Q: What surface of the target does the binder cover?

A: A mostly helical patch, nonpolar with charged edges, near the C-terminal end of the sequence from a Caenorhabditis BTB domain-containing protein. All structures and changes in binding here are computed, not measured.

Q: The target sequence is MSSASSSSAPQPDSKPSGAPKPMDFSGTDPSLTDGVVLVAGQKFHISKTHLARHSMFFETMFFEKGFQEANQKIVELKEVSAEGFQIFLELINGYNRLSDKNIESAIQCSSMWQSEIPLKKCTKFLQKKSKFSITEKFLLADKLDLIALKKSIIKEVKTNADLEQLVGSHDVSVFKPSTVELIARKSLEINRGQPPVITIT
The starting minibinder is SEEEVRRRLRRQRRRLRDIRRRLEAVERELGGPQEGPRQIRKTLELLENLVERGEPFAEDEVDDLERLLERLEREVDREMRRKGLR

Backbone model:
Amino acid sequence: MSSASSSSAPQPDSKPSGAPKPMDFSGTDPSLTDGVVLVAGQKFHISKTHLARHSMFFETMFFEKGFQEANQKIVELKEVSAEGFQIFLELINGYNRLSDKNIESAIQCSSMWQSEIPLKKCTKFLQKKSKFSITEKFLLADKLDLIALKKSIIKEVKTNADLEQLVGSHDVSVFKPSTVELIARKSLEINRGQPPVITIT
Amino acid sequence: SEEEVRRRLRRQRRRLRDIRRRLEAVERELGGPQEGPRQIRKTLELLENLVERGEPFAEDEVDDLERLLERLEREVDREMRRKGLR
Repeated sequence: MSSASSSSAPQPDSKPSGAPKPMDFSGTDPSLTDGVVLVAGQKFHISKTHLARHSMFFETMFFEKGFQEANQKIVELKEVSAEGFQIFLELINGYNRLSDKNIESAIQCSSMWQSEIPLKKCTKFLQKKSKFSITEKFLLADKLDLIALKKSIIKEVKTNADLEQLVGSHDVSVFKPSTVELIARKSLEINRGQPPVITIT
Repeated sequence: SEEEVRRRLRRQRRRLRDIRRRLEAVERELGGPQEGPRQIRKTLELLENLVERGEPFAEDEVDDLERLLERLEREVDREMRRKGLR
């Protein structure tokens, strides 16, 4: 299944404008799919080999001997949203509808399913397109254990004011221990090059 | 070992209390807020919060904590020397 099924050339029409359309995974071309993934009651018709090439999680699920899912026609995924899976499938098909509304789900799926290409696209979106504050990006990176993103964000912290903005109004207890240690290390790094000065409060 | 990690953490709690006491001495001598000691206090409070959570530490996390506390001690010493506290 490909969004580039433009080989059947879309007909010109005045169908709804303004909203980008999701790719269709409802199984309209059964010659391009060989499995069904059920997410939150929604069926996604997919190619097992294509998913496996993009995800070690799906490679194991569909093709490793001894996993029950390897012999099932329909595989259910729990603890993920249908929108997150939709966006993930689009990303591995070269479609990019990432937005601030779906980025957390997309990253969660991409990270959990060990899928490098979608994860890289999600990370790039957060870095270059997202309207999230640096605080929101850092919290998301902490929540999802995105070590490279955490380090990239904290690398840009140069002053004590930057560090205060990074933590924002949150209690530092919202951050995991390893992240608190990163924050503390940056704080000491900033102070090392800064002799004390008398300042007006 | 888990018992060794717990023992190392208890030592770090004692170091944190000592660092706080020394920083408060520096702050009293300054008469008001200054950028260096303020940032040292923020770092101290981060590490106190981390340790006070009571969460288990992996061995490498205790290693990192020890290195951070050694650095923080040096920063407090630097501030004390700048103000002639000895």
How do they meet?

A: The binder's second and third helices lay Leu46, Leu50 and Leu68 across target residues including Val172, Val180 and Ala184.

Q: Explain what D64E does to binding.

A: It is predicted to enhance binding greatly. Asp64, in the binder's third helix, sits near the like-charged target Glu181. Glu64 packs against that residue and forms a salt bridge with target Arg185, probably thanks to its longer reach. The replacement is kept.

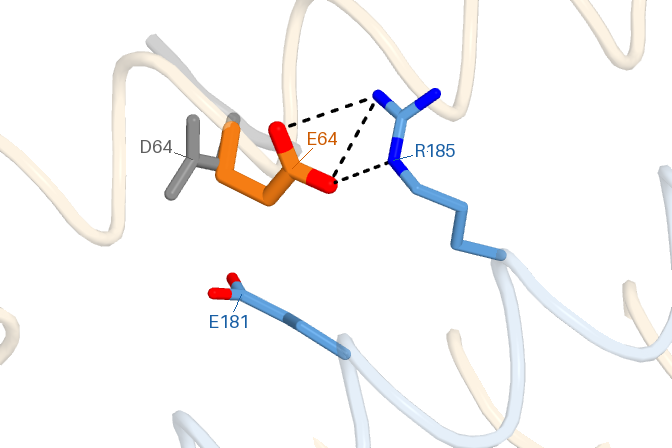
D64E beside target Glu181 and Arg185, with the old side chain gray, the new one orange and target residues blue. In every panel, a dashed line is a polar contact in that particular model; a bond that most other predictions lack is treated as absent in the text.

Q: Does L68Q bring stronger binding than the best design so far?

A: No, predicted binding weakens sharply. Leu68, on the same helix, rests against target Glu181, Ala184 and Arg185. With glutamine the binder has no reliable placement, perhaps because this arrangement needs a nonpolar side chain there.

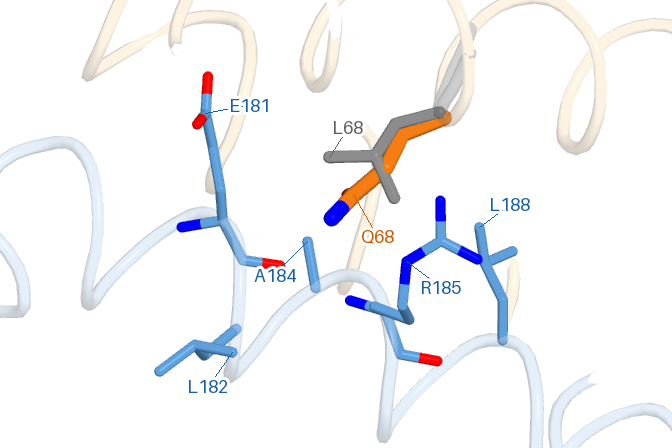
L68Q, overlaid on the earlier pose, near target Glu181, Ala184 and Arg185.

Q: Does L46T/R53Q make the binder bind better?

A: No, it is modelled to bind much worse. In the second helix, Leu46 packs against target Val172 and Ala184, which the smaller threonine only grazes. Gln53 still meets target Ser173 but loses the hydrogen bonds from Arg53 to the backbone of target Val172 and Phe175. Either loss could be responsible.

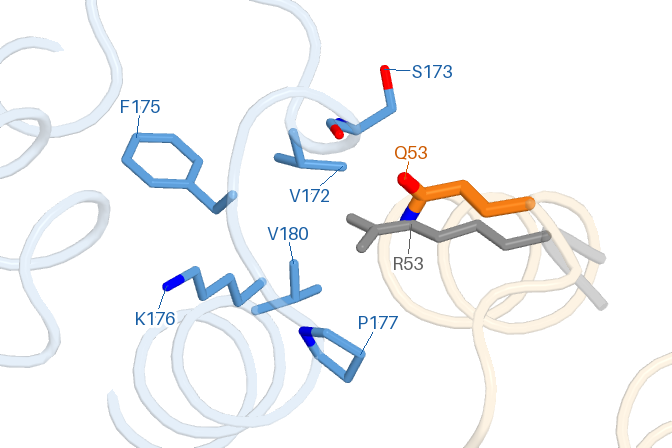
R53Q near target Val172, Ser173 and Phe175.

Q: What is the expected effect of E64D/R78E?

A: It is expected to diminish binding greatly. Asp64 gives up the salt bridge to target Arg185 and again crowds the charge of Glu181. Further along the third helix, Glu78 loses the contact Arg78 makes with target Arg192. Undoing the first step may be explanation enough.

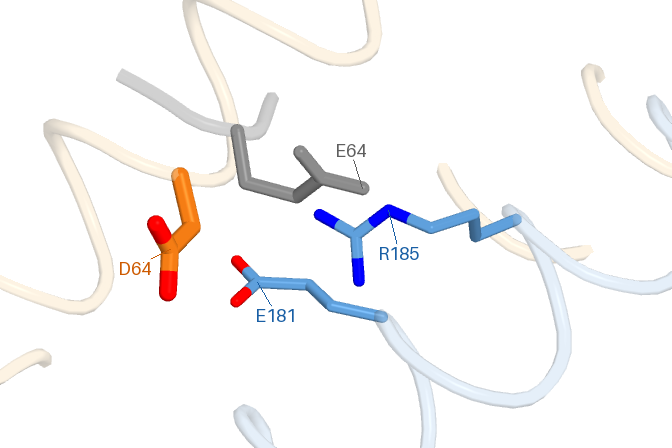
E64D beside target Glu181 and Arg185.

Q: Explain what E35K does.

A: It leaves predicted binding essentially unchanged. Glu35, early in the second helix, only brushes target Asn160, and lysine finds no lasting partner, so little seems at stake. Glu35 stays.

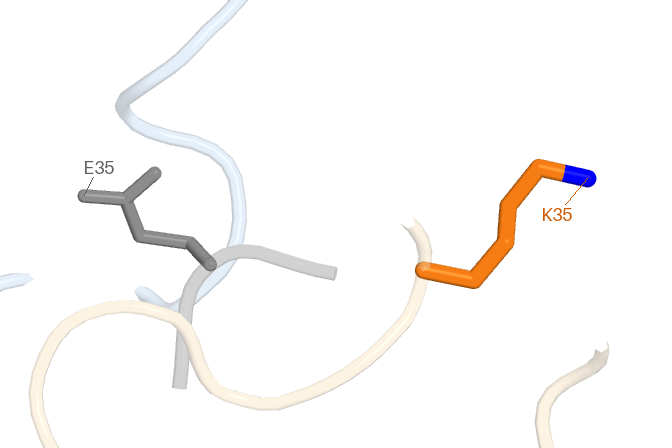
E35K, with the old binder overlaid on the new pose and no target residue close enough to draw.

Q: Does L68F/L72A strengthen binding?

A: No, computed binding weakens greatly, and the pose becomes uncertain. In the third helix, a bulky ring replaces the leucine lying on target Ala184, while alanine trims a leucine that lightly touches target Leu188. Poor fit is plausible, but the two effects cannot be separated.

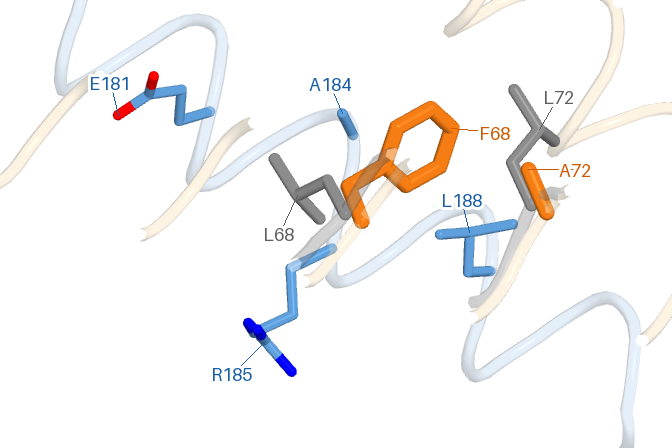
L68F/L72A, overlaid on the earlier pose, near target Ala184, Arg185 and Leu188.

Q: Does L46H/L68F bind better?

A: No, it is predicted to bind far worse, again without a dependable pose. Both leucines normally meet target Ala184, and Leu46 also meets Val172. Rigid rings, one of them polar, may fit this patch badly. Phe68 is common to this step and the previous one, but never appears alone.

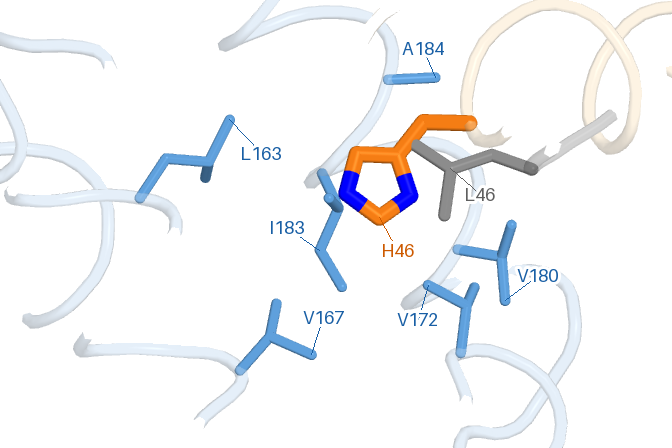
L46H among target Val172, Val180, Ile183 and Ala184.

Q: What should I expect from E61M?

A: A large drop in predicted binding. Glu61, in the third helix, skims target Pro177, Ser178 and Glu181, and methionine packs against them. However, binder Leu50 loses its packing on target Val180 and Glu181, and binder Glu64 comes near the charge of Glu181. The new contact may cost more than it gains.

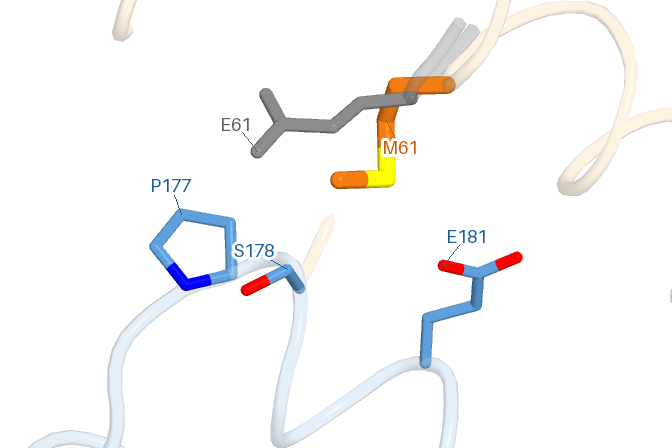
E61M beside target Pro177, Ser178 and Glu181.

Q: Explain what V5D/L68Q does.

A: It is predicted to enhance binding, and the pose shifts. Gln68 leaves the leucine's site to hydrogen-bond with the backbone of target Leu188 and pack against Asn191. Binder Leu30 and Gln34 pick up the target's tail, from Ile198 to Ile200, while binder Thr43 and Leu47 leave target Ala184.

Since L68Q alone fares badly, V5D makes the difference in this pairing. Yet position 5, in the first helix, has no stable target contact before or after, so the contacts do not explain how. Both replacements join D64E in the best design so far.

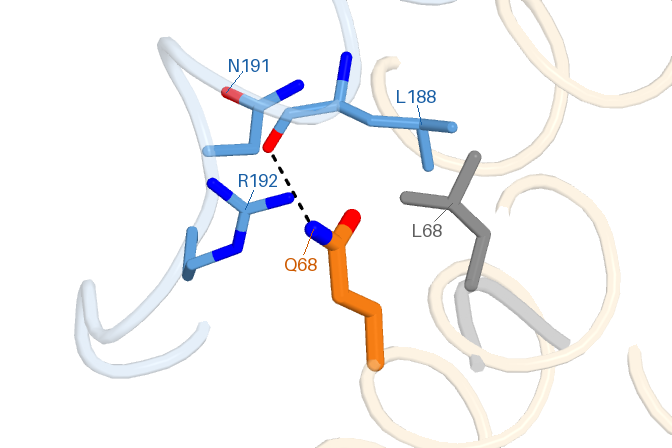
L68Q near target Leu188, Asn191 and Arg192, with the old binder overlaid on the new pose.

Q: Does E64D/E75D bring stronger binding than that design?

A: No, predicted binding roughly matches it. In the shifted pose, binder Glu64 lies on target Leu188 and pairs with Arg192. Aspartate manages both, which may be why it is tolerated here. Asp75, on the same helix, loosens the packing of Glu75 against target Pro196 and Ile198. Neither is kept.

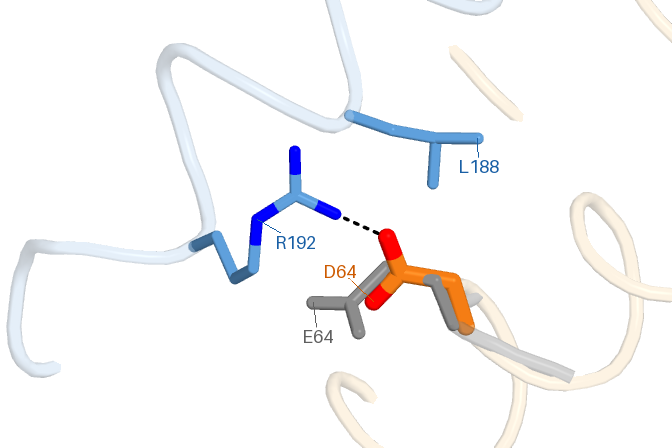
E64D beside target Leu188 and Arg192.

Q: Does R38H improve binding?

A: No, modelled binding stays about the same. Arg38, in the second helix, forms a salt bridge with target Glu164, which histidine hardly reaches. Binder Lys42 also pairs with Glu164, perhaps making the arginine dispensable.

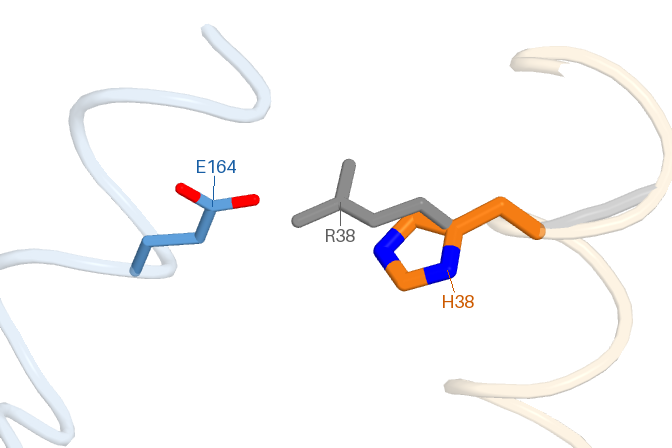
R38H beside target Glu164.

Q: What is the expected effect of E79Q/K83Y?

A: Little or none is expected. Late in the third helix, Gln79 packs against target Ile198 and Ile200 as glutamate does. Tyr83 keeps the packing of Lys83 on Ile200 but loses its hydrogen bond to that backbone. Packing may matter more than charge here.

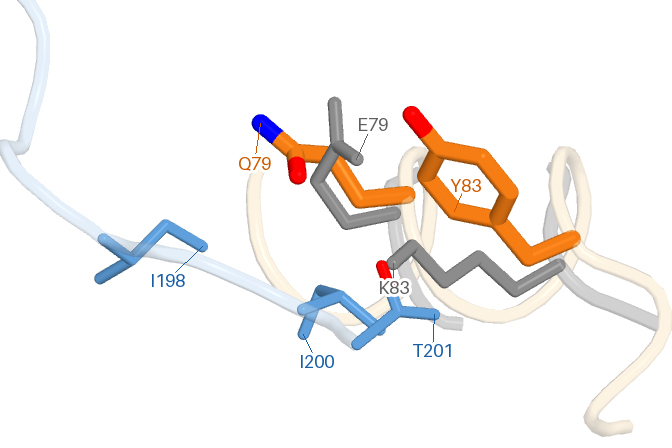
E79Q/K83Y near target Ile198, Ile200 and Thr201.

Q: Explain what A58S does.

A: Predicted binding hardly changes. This binder loop residue hydrogen-bonds to target Glu181 through its backbone, which serine does equally. The salt bridge from binder Asp60 to target Arg185 disappears without evident net cost.

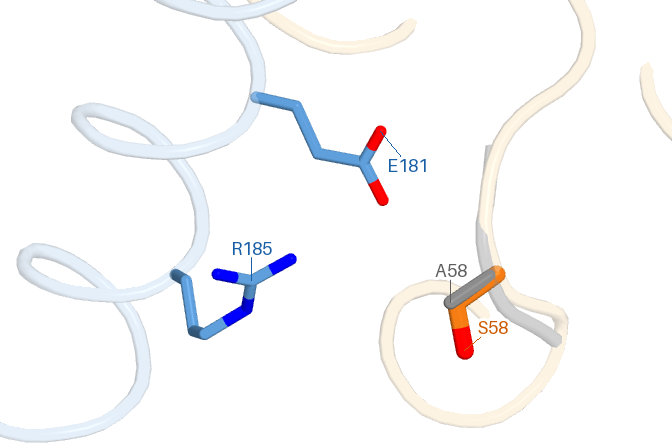
A58S near target Glu181 and Arg185.

Q: Does L72N give stronger binding?

A: No, computed binding is comparable. Binder Leu72 now lies against target Pro196, and the similarly sized asparagine does too, suggesting that this contact need not be nonpolar.

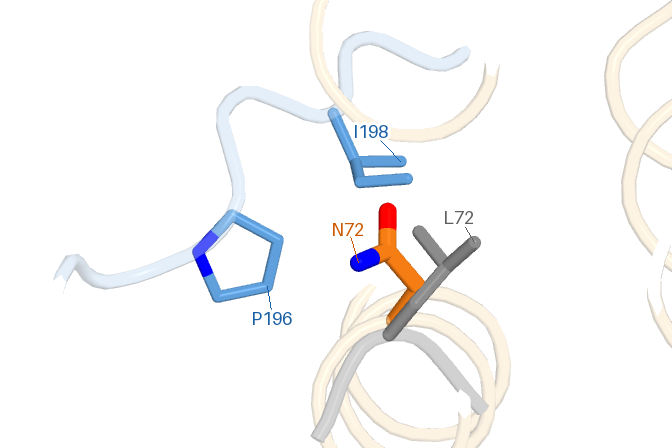
L72N near target Pro196 and Ile198.

Q: Does R71D bind better?

A: No, it is predicted to bind about as well. Arg71, in the third helix, hydrogen-bonds to the backbone of target Gly193 and packs against Gly193 and Pro196. Aspartate only grazes Pro196, so those contacts seem to contribute little.

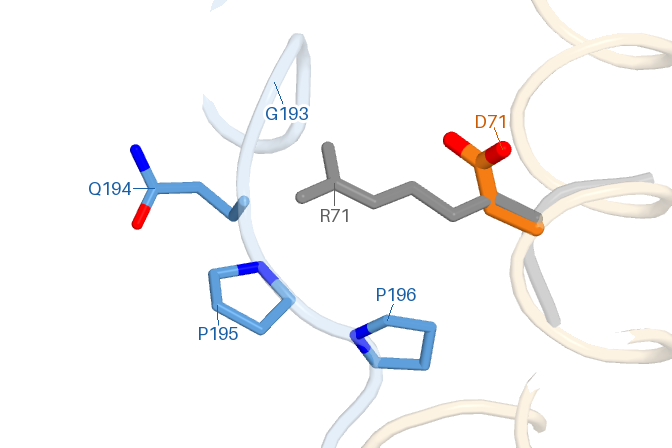
R71D beside target Gly193 through Pro196.

Q: What should I expect from L46V/R53K?

A: It is expected to diminish binding. Val46 still meets target Val172, Val180, Ile183 and Ala184. Lys53 keeps the arginine's contacts with target Phe175 and Pro177, adding a hydrogen bond to the Ser173 backbone. Elsewhere, hydrogen bonds from binder Asn49 to target Ser173 and from binder Ala58 to target Glu181 vanish. Those losses or valine's smaller bulk could be the cause, and neither replacement is isolated.

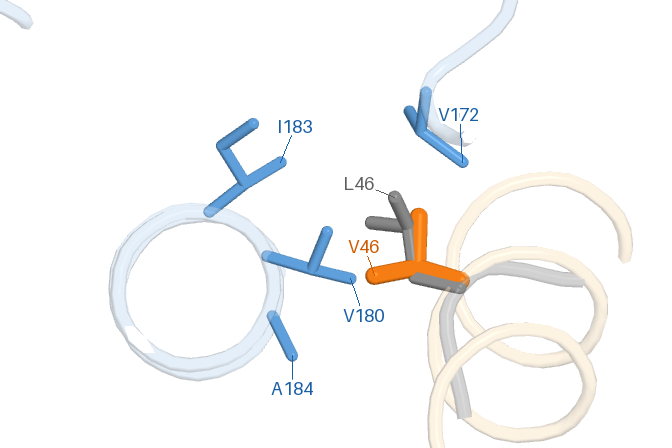
L46V among target Val172, Val180, Ile183 and Ala184.

Q: Which design is best overall?

A: The one carrying V5D/D64E/L68Q, which is predicted to bind far better than the start, with a confidently modelled interface. Its sequence is SEEEDRRRLRRQRRRLRDIRRRLEAVERELGGPQEGPRQIRKTLELLENLVERGEPFAEDEVDELERQLERLEREVDREMRRKGLR

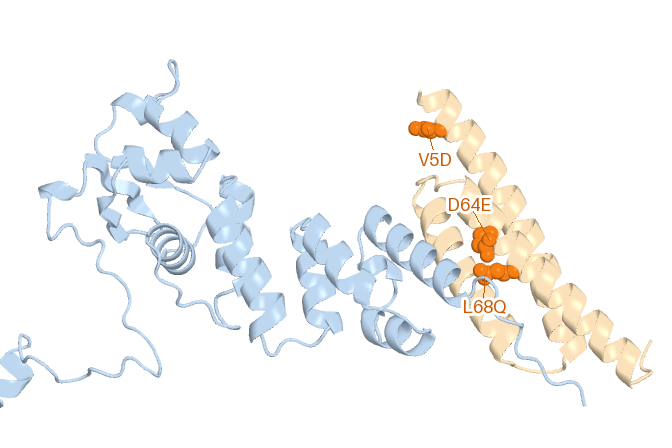
The final complex, with the target pale blue, the binder pale orange and side chains that differ from the start as orange spheres.

Q: What does this target want from a binder?

A: The predictions favor leucines at binder positions 46 and 50, covering the target patch of Val172, Pro177, Val180, Ile183 and Ala184, with Arg53 bonding to the backbone beside it. Every variant changing Leu46 loses ground, though always alongside another replacement.

They also favor acidic binder residues facing target Arg185 and Arg192. Position 64 prefers glutamate in the original pose and appears to accept aspartate in the shifted one. Position 68 favors leucine in the original pose, and glutamine only together with Asp5. The shifted pose also covers the target's tail, where binder positions 71, 72, 75, 79 and 83 tolerate the replacements tried, without gain.

The changes to avoid, on these predictions, are methionine at 61 and the pairings that put phenylalanine at 68, all seen before the shift, and those that put a smaller or polar side chain at 46.